# Shaping a minibinder against a UspA-like protein

The target is a UspA-like universal stress protein from Eubacteriales, possibly a single domain of it.

Target sequence: MKKYLLAVDGSANAQRAAQFLIDLVQCEKEVEIIIIHIVNAKKEIYNFSPFTDYKEIERMVINQGREIAENQAKLFENEQIQVKKVVAAGDPGYEIAEYARHENCDQIVIGTRGLSNLKGLVLGSVSHKVIHFAHCPVTLVK

Our 89-residue minibinder starts as: HHHESEEEEEEEEEREDRIEFLEDKIANLEFHIKVLKHLLKKAKKRLKHAHHHEKAKVRAKIAFLKKKLRKKEKKLRHTKRELKEVRAQ

Folding the sequences together gives this model.
Amino acid sequence: MKKYLLAVDGSANAQRAAQFLIDLVQCEKEVEIIIIHIVNAKKEIYNFSPFTDYKEIERMVINQGREIAENQAKLFENEQIQVKKVVAAGDPGYEIAEYARHENCDQIVIGTRGLSNLKGLVLGSVSHKVIHFAHCPVTLVK
Amino acid sequence: HHHESEEEEEEEEEREDRIEFLEDKIANLEFHIKVLKHLLKKAKKRLKHAHHHEKAKVRAKIAFLKKKLRKKEKKLRHTKRELKEVRAQ
């Protein structure tokens, strides 16, 4: 059983990462796919400070995250591939890597705007942290 | 003699990347605007029922939300204009 963790954020880049994984597993047997979306509630609440209704903001952001995960899962379901969906709050880079470690995932797949080792291409902060904390191979999809 | 063809493919790929970046930015701005409109609606309702000693605080919250909403809406308009320009290339 090979276990893949696909990190998504609702971007077009995340959709390409999802399609890459769909194509990758077409010929694989005994595959488990987990779609994870981590809501950075702290960052969102900061953007709306100094409000007292932090719970309402958190609720809206979590609901959006559930929609993101569900929409991404539809790509797999349309190809008759079953997936597990996980939505949680936290620091995305850390939580994605920690979830992969806890669940013994064999590989993390994540969208990015291209990997650059000091060549002027921007690597997103989430992808950078995932690489830093990951226990397993990380596939970056442009 | 395929130089023009290769340059056209690279330019189209760069254009498509730019379009996707702008579309992602628009989606994020639209979600933030949705949250701001919701919070503003709630703040206006609270003002209607607020006790006298709370009204000034609620009005300050409304003013802050309106200012943030205007900034996000302006950025959204600018981003949509840029997307339209890139698509027309």
């Amino acid at each position: 059983m090979k276990k893949y963790l696909l990190a998504v954020d609702g971007s077009a880049n995340a959709q390409r990462a999802a399609q890459f994984l769909i194509d990758l597993v077409q010929c694989e047997k005994e595959v488990e796919i987990i779609i994870i979306h981590i809501v950075n509630a702290k960052k969102e609440i900061y953007n709306f400070s100094p409000f007292t209704d932090y719970k309402e903001i958190e609720r809206m952001v979590i609901n959006q995250g559930r929609e993101i995960a569900e929409n991404q899962a539809k790509l797999f379901e349309n190809e008759q591939i079953q997936v597990k969906k996980v939505v949680a709050a936290g620091d995305p880079g850390y939580e994605i890597a920690e979830y992969a470690r806890h669940e013994n995932c064999d590989q993390i797949v994540i969208g990015t705007r291209g990997l650059s080792n000091l060549k002027g291409l921007v690597l997103g902060s989430v992808s950078h942290k995932v690489i830093h904390f990951a226990h397993c191979p990380v596939t970056l999809v442009k | 003699h395929h130089h023009e063809s290769e340059e056209e493919e690279e330019e189209e790929e760069e254009r498509e990347d730019r379009i996707e970046f702008l579309e992602d930015k628009i989606a994020n701005l639209e979600f933030h605007i949705k949250v701001l409109k919701h919070l503003l609606k709630k703040a206006k309702k609270r003002l209607k029922h607020a006790h006298h000693h709370e009204k000034a605080k609620v009005r300050a919250k409304i003013a802050f939300l309106k200012k943030k909403l205007r900034k996000k809406e302006k950025k959204l308009r600018h981003t949509k204009r840029e997307l339209k320009e890139v698509r027309a290339q």

The site includes a target loop bearing F48 and F51, a helix bearing E56, I57 and M60, and a patch around A12 and R16. The binder's first helix runs along the site, while its second meets the loop. Each candidate is compared with the parent sequence, the best design so far. All structures and outcomes here are computed, and none has been checked by experiment.

## Candidate 1

Does binding get better or worse with D to E at position 17, F to Y at 64 and L to F at 65? Most likely neither, the prediction says.

In the second helix, Y64 keeps the old ring's packing on target S49, P50 and F51 and adds a hydrogen bond to the S49 backbone. F65 newly reaches target F51, while E17 makes no lasting contact. Added contacts need not improve a design, and the parent sequence stays.

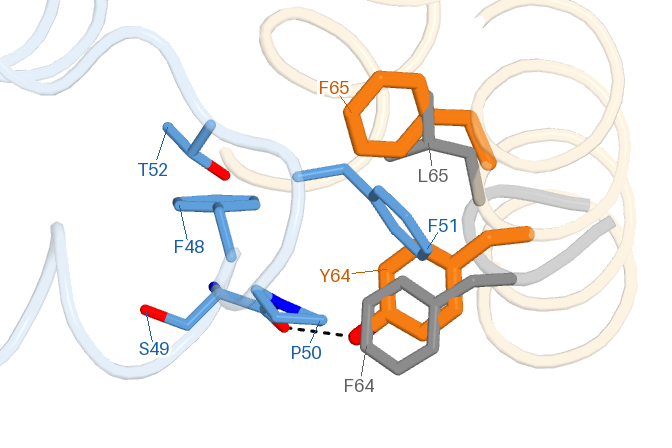
F to Y at 64 and L to F at 65 beside target F48 to T52, with old side chains gray, new ones orange and target residues blue. In every panel, a dashed line is a polar contact in that particular model; the text counts only contacts that most of the models share.

## Candidate 2

Is K to R at position 42, with L to T at 65, a neutral change? No, it is predicted to be beneficial.

In the first helix, K42 formed salt bridges with target D53 and E56. R42 keeps the bridge to E56 and also packs against it, which may suit arginine's broad, flat charged group. Neither residue at 65 holds a contact, though we cannot separate the two effects. Both mutations carry forward.

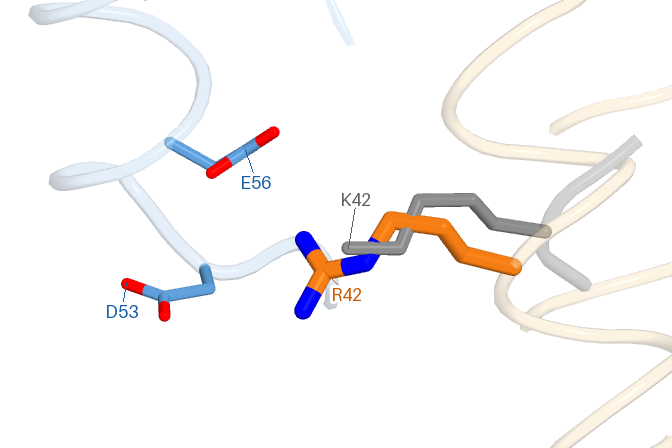
K to R at 42 beside target D53 and E56.

## Candidate 3

After V to Q at position 35, L to F at 39 and F to I at 64, does the binder attach better? No, it is expected to attach far less well.

No reliable complex emerges, so we know only the old contacts: V35 on target F48 and M60, L39 on I57, and F64 on S49 to F51. Disturbing these largely hydrophobic contacts together may be too much. We keep the parent sequence.

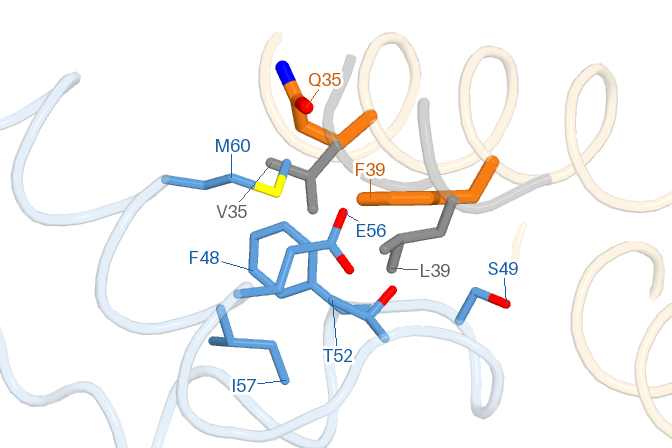
L to F at 39 and V to Q at 35 among target F48, S49, T52, E56, I57 and M60.

## Candidate 4

What is the verdict on F to W at position 21, V to A at 35 and L to F at 36? Unfavorable, with much weaker predicted binding.

W21 gains a hydrogen bond to the target's N117 backbone and packs on K119. However, A35 loses target M60, and binder K68 loses its bond to the N47 backbone. F36 packs on target F48 as leucine did. Perhaps the reshaped surface seats the loop poorly. Nothing carries forward.

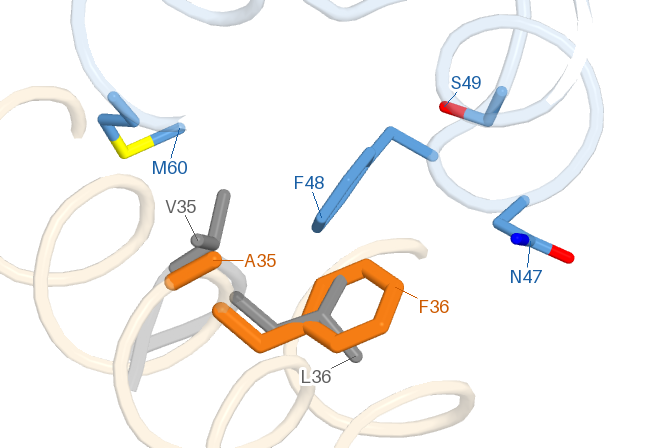
V to A at 35 and L to F at 36 near target N47, F48, S49 and M60.

## Candidate 5

With L to F at position 39 and K to E at 61, does the binder gain or lose affinity? It loses predicted affinity.

Where leucine touched target I57, F39 also reaches F48, T52, E56 and M60. E61 packs on target F51 as lysine did. Binder A60 gains target F51 and K72 bonds to N47, but R42 stops packing on E56 and K68 loses its N47 backbone bond. These trades do not clearly explain the decline, and the parent sequence stands.

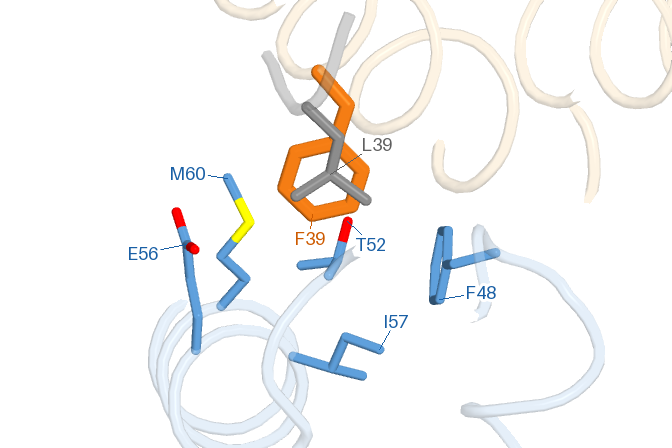
L to F at 39 among target F48, T52, E56, I57 and M60.

## Candidate 6

Is binding better or worse with D to I at position 24, L to S at 36 and K to L at 72? Worse, by prediction.

I24 keeps target S11 but loses L115, and binder E20 comes off A12. The small S36 only grazes target F48, where leucine packed, and L72 makes no stable contact. Gains by binder H32 at target N47 and L39 at F48 apparently fail to compensate. These mutations are dropped.

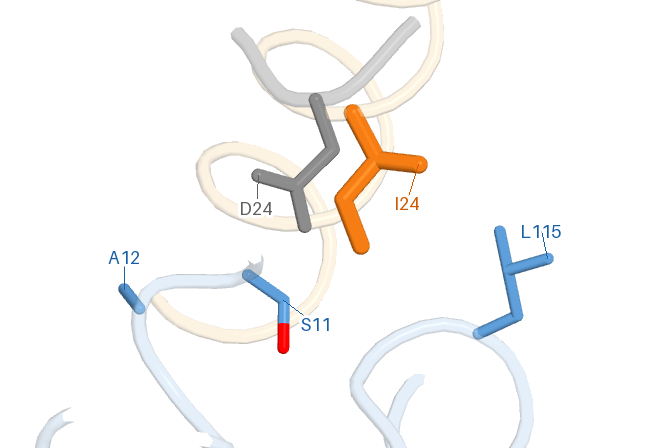
D to I at 24 near target S11, A12 and L115.

## Candidate 7

Are F to Y at position 21, L to N at 36 and K to E at 61 neutral together? No, they are computed to be beneficial.

N36 still packs on target F48, and its amide adds a hydrogen bond to the N47 backbone, which leucine's side chain cannot make. E61 keeps target F51 and bonds to T52, despite lying near the like-charged E56. Y21 has no settled contact. Binder H32 also bonds to target N47, while H38 and R42 loosen on E56. Polar anchoring of the loop plausibly helps, and all three mutations enter the parent sequence.

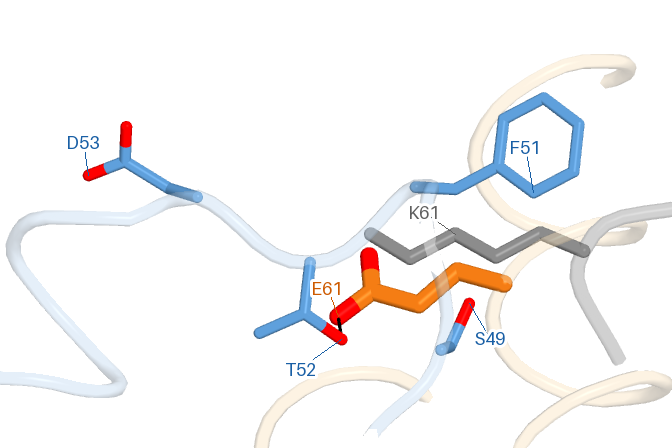
K to E at 61 near target S49, F51, T52 and D53.

## Candidate 8

Does the binder attach better after E to V at position 10, E to M at 14 and V to F at 35? No, it is modelled as attaching about as before.

Positions 10 and 14 stay clear of the target. F35 keeps target F48 and M60 and extends to Q64, so a ring fits here without evident benefit. The parent sequence is unchanged.

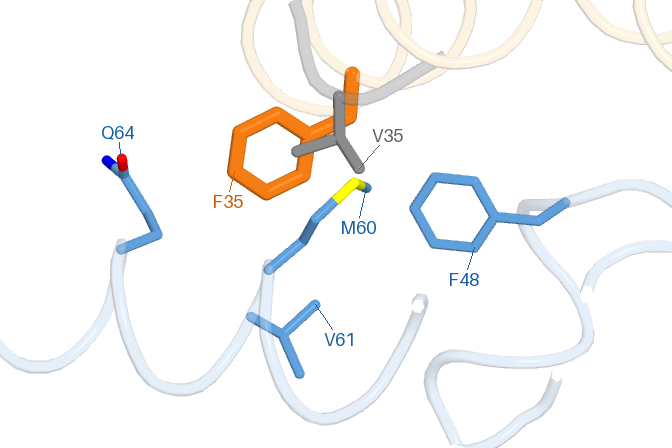
V to F at 35 among target F48, M60, V61 and Q64.

## Candidate 9

How should we judge E to D at position 20 with A to M at 60? Indifferent, with no real change in predicted binding.

The shorter acid still packs on target A12 and pairs with R16. The binder's M60 rests on target F51, as alanine did. Preserved contacts fit the unchanged outcome, and neither mutation is kept.

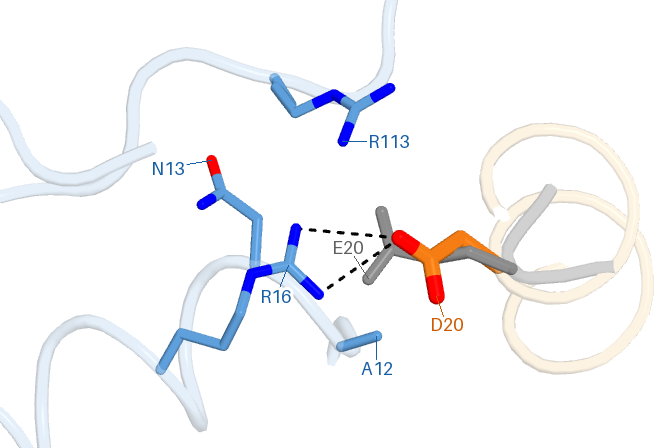
E to D at 20 near target A12, N13, R16 and R113.

## Candidate 10

Is affinity gained or lost with L to F at position 39 and H to D at 78? It is predicted to be gained.

In this parent sequence, L39 touches target F48, T52 and E56. The larger ring adds I57 and M60, spanning loop and helix. Position 78 is away from the target, making F39 the likelier contributor. Candidate 5 also had F39 and E61, but lacked Y21, N36 and D78, so context appears to matter. Both mutations carry forward.

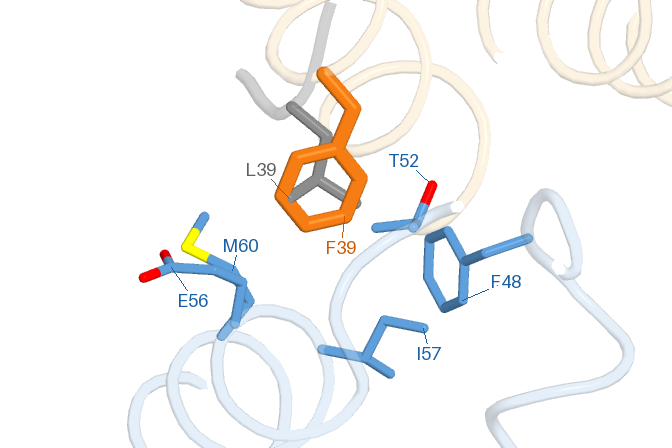
L to F at 39 with target F48, T52, E56, I57 and M60.

## Candidate 11

Does binding improve or worsen with F to I at position 31, F to M at 39 and E to Y at 61? It is predicted to worsen greatly.

The binder finds no dependable placement. It gives up the ring on target V61 and Q64, the ring between loop and helix, and the acid bonded to T52. Any of these could matter, and we retain the parent sequence.

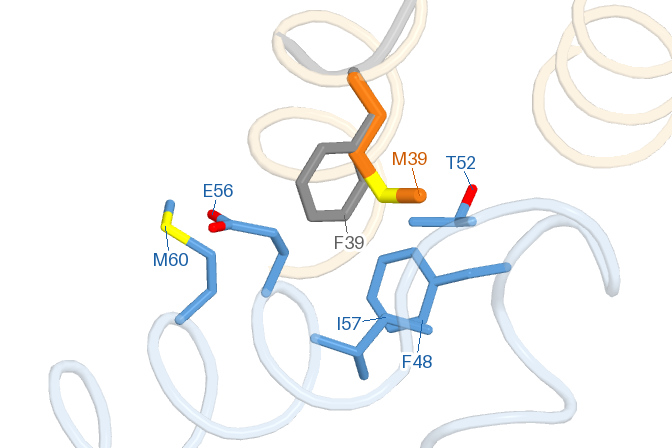
F to M at 39, laid onto the earlier design's pose, with target F48, T52, E56, I57 and M60.

## Candidate 12

Is D to R at position 24, with V to I at 35, neutral for binding? No, it is predicted to be highly detrimental.

R24 keeps target S11 and gains a salt bridge and backbone bond with D9. I35 touches the same target residues as valine. Yet binder E20 trades its R16 salt bridge for an A12 backbone bond, H32 leaves target F48, and F39 leaves I57. The new pairing may pull the helix out of position. Neither mutation survives.

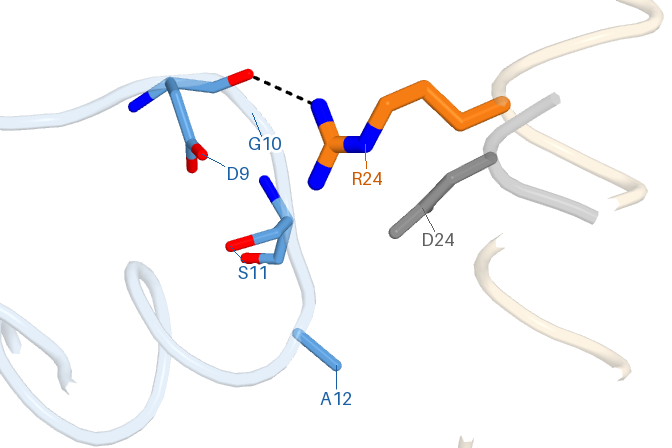
D to R at 24 beside target D9, G10, S11 and A12.

## Candidate 13

After E to L at position 4, F to L at 39 and T to V at 65, is attachment better? No, it is expected to be much poorer.

L39 loses target E56 and I57, while position 4 makes no steady contact and 65 only brushes the loop. In the second helix, A60 loses target F51, E61 its T52 bond, and K68 its packing on F48. Read alongside candidate 10, this suggests the ring at 39 supports the wider interface. The parent sequence holds.

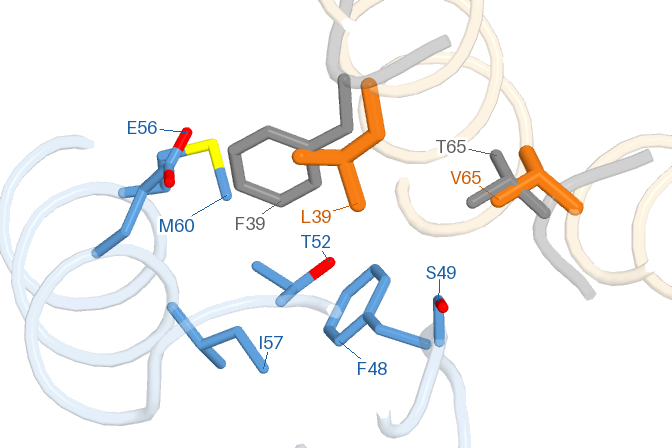
F to L at 39 and T to V at 65 with target F48, S49, T52, E56, I57 and M60.

## Candidate 14

What is the verdict on F to Q at position 39, F to Y at 64 and K to N at 68? Strongly unfavorable for predicted binding.

Q39 retains only target I57, and Y64 loses S49. K68 had bonded to the target's Y46 backbone and packed on N47 and F48, but the shorter N68 scarcely reaches F48. Binder H32 and N36 lose their N47 bonds, and R42 loses its E56 bridge, although H38 bonds there. The grip on the loop seems to unravel, and the candidate is discarded.

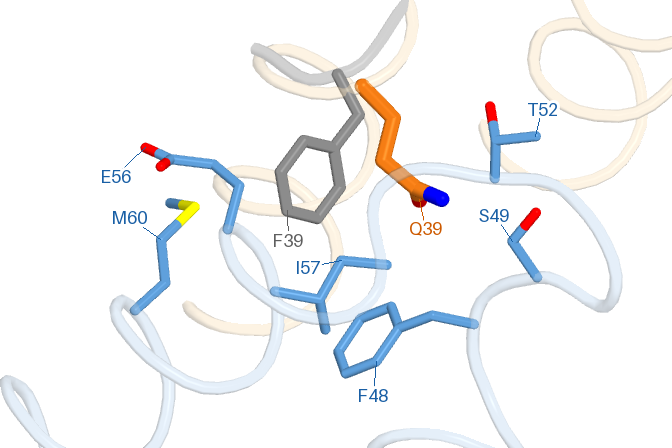
F to Q at 39 among target F48, S49, T52, E56, I57 and M60.

## Candidate 15

Do E to D at position 14, Y to L at 21 and K to Q at 68 raise or lower affinity? They lower predicted affinity sharply.

Position 14 loses only a glancing contact with target K119, and L21 packs on N117 as tyrosine does in this parent sequence. Q68, however, merely skims target Y46, N47 and F48. Losing lysine's reach and backbone bond is the likeliest cause, though it is not tested alone. The parent sequence remains.

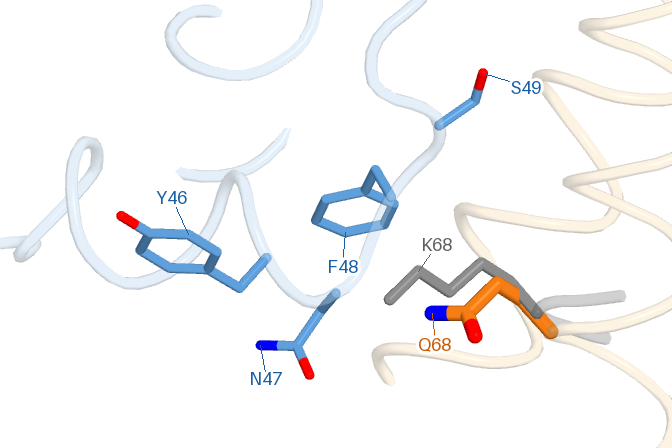
K to Q at 68 beside target Y46, N47, F48 and S49.

## Candidate 16

Is binding worse or better with V to A at position 35, K to R at 41 and K to Y at 57? Better, according to the prediction.

Y57 packs on target F51 as lysine did and adds a bond to its backbone, a good use of a ring bearing a hydroxyl. Binder E61 gains packing on target T52, and R41 stays out of contact. Unlike in candidate 4, A35 keeps both target F48 and M60. Y57 may drive the gain, but all three mutations carry forward together.

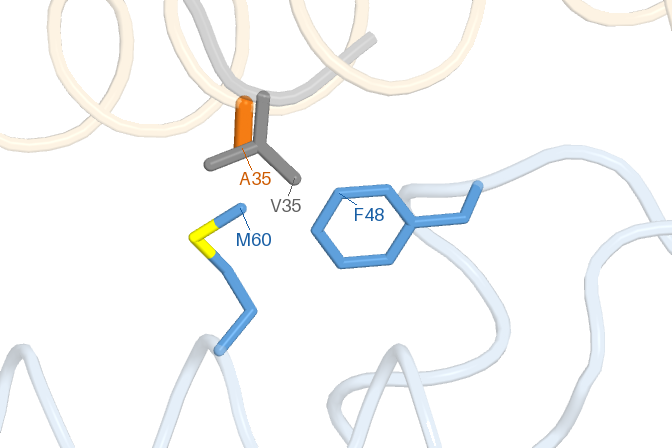
V to A at 35 beside target F48 and M60.

## Candidate 17

Are E to L at position 20, F to H at 39 and K to Q at 68 a neutral set? No, they are computed to be severely detrimental.

No trustworthy complex is predicted. Leucine cannot form the salt bridge to target R16, histidine is more polar than the ring it replaces, and Q68 held the loop poorly in candidate 15. We cannot apportion the loss, and the parent sequence stays.

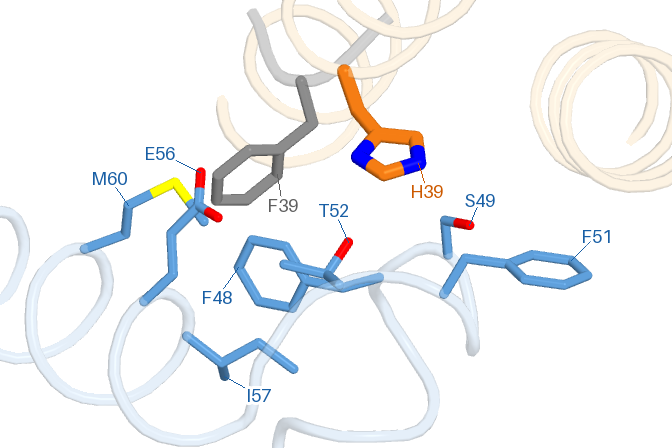
F to H at 39 among target F48, S49, F51, T52, E56, I57 and M60.

## What this target wants

The best design is candidate 16, which includes the mutations of candidates 2, 7 and 10. It has a confidently modelled interface and far better predicted binding than the start.

Final sequence: HHHESEEEEEEEEEREDRIEYLEDKIANLEFHIKANKHFLRRAKKRLKHAHHHEKAYVRAEIAFTKKKLRKKEKKLRDTKRELKEVRAQ

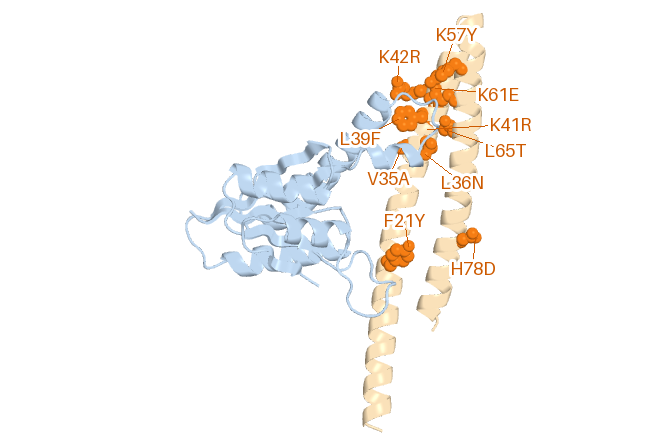
The final complex, with the target pale blue, the binder pale orange and side chains that differ from the start as orange spheres.

The predictions favor a hydrophobic center on the binder's first helix: F31 against target M60, V61 and Q64, and, once the surroundings suit it, F39 between loop and helix. Position 35 accommodates A, V or F in suitable company.

They also favor holding the target loop through both packing and hydrogen bonds. Binder H32, N36 and K72 bond to target N47, the long K68 reaches the Y46 backbone, and E61 bonds to T52. The rings of Y57 and F64 pack on target F51. Farther out, the predictions favor an acid at 20 facing target R16, D24 beside S11, and R42 facing E56.

Since mutations always come in groups, the cautions are inferences. Avoid shortening K68, replacing an established F39 with something smaller or more polar, or putting I or R at 24. Above all, weigh each new contact against those that its arrival may disturb.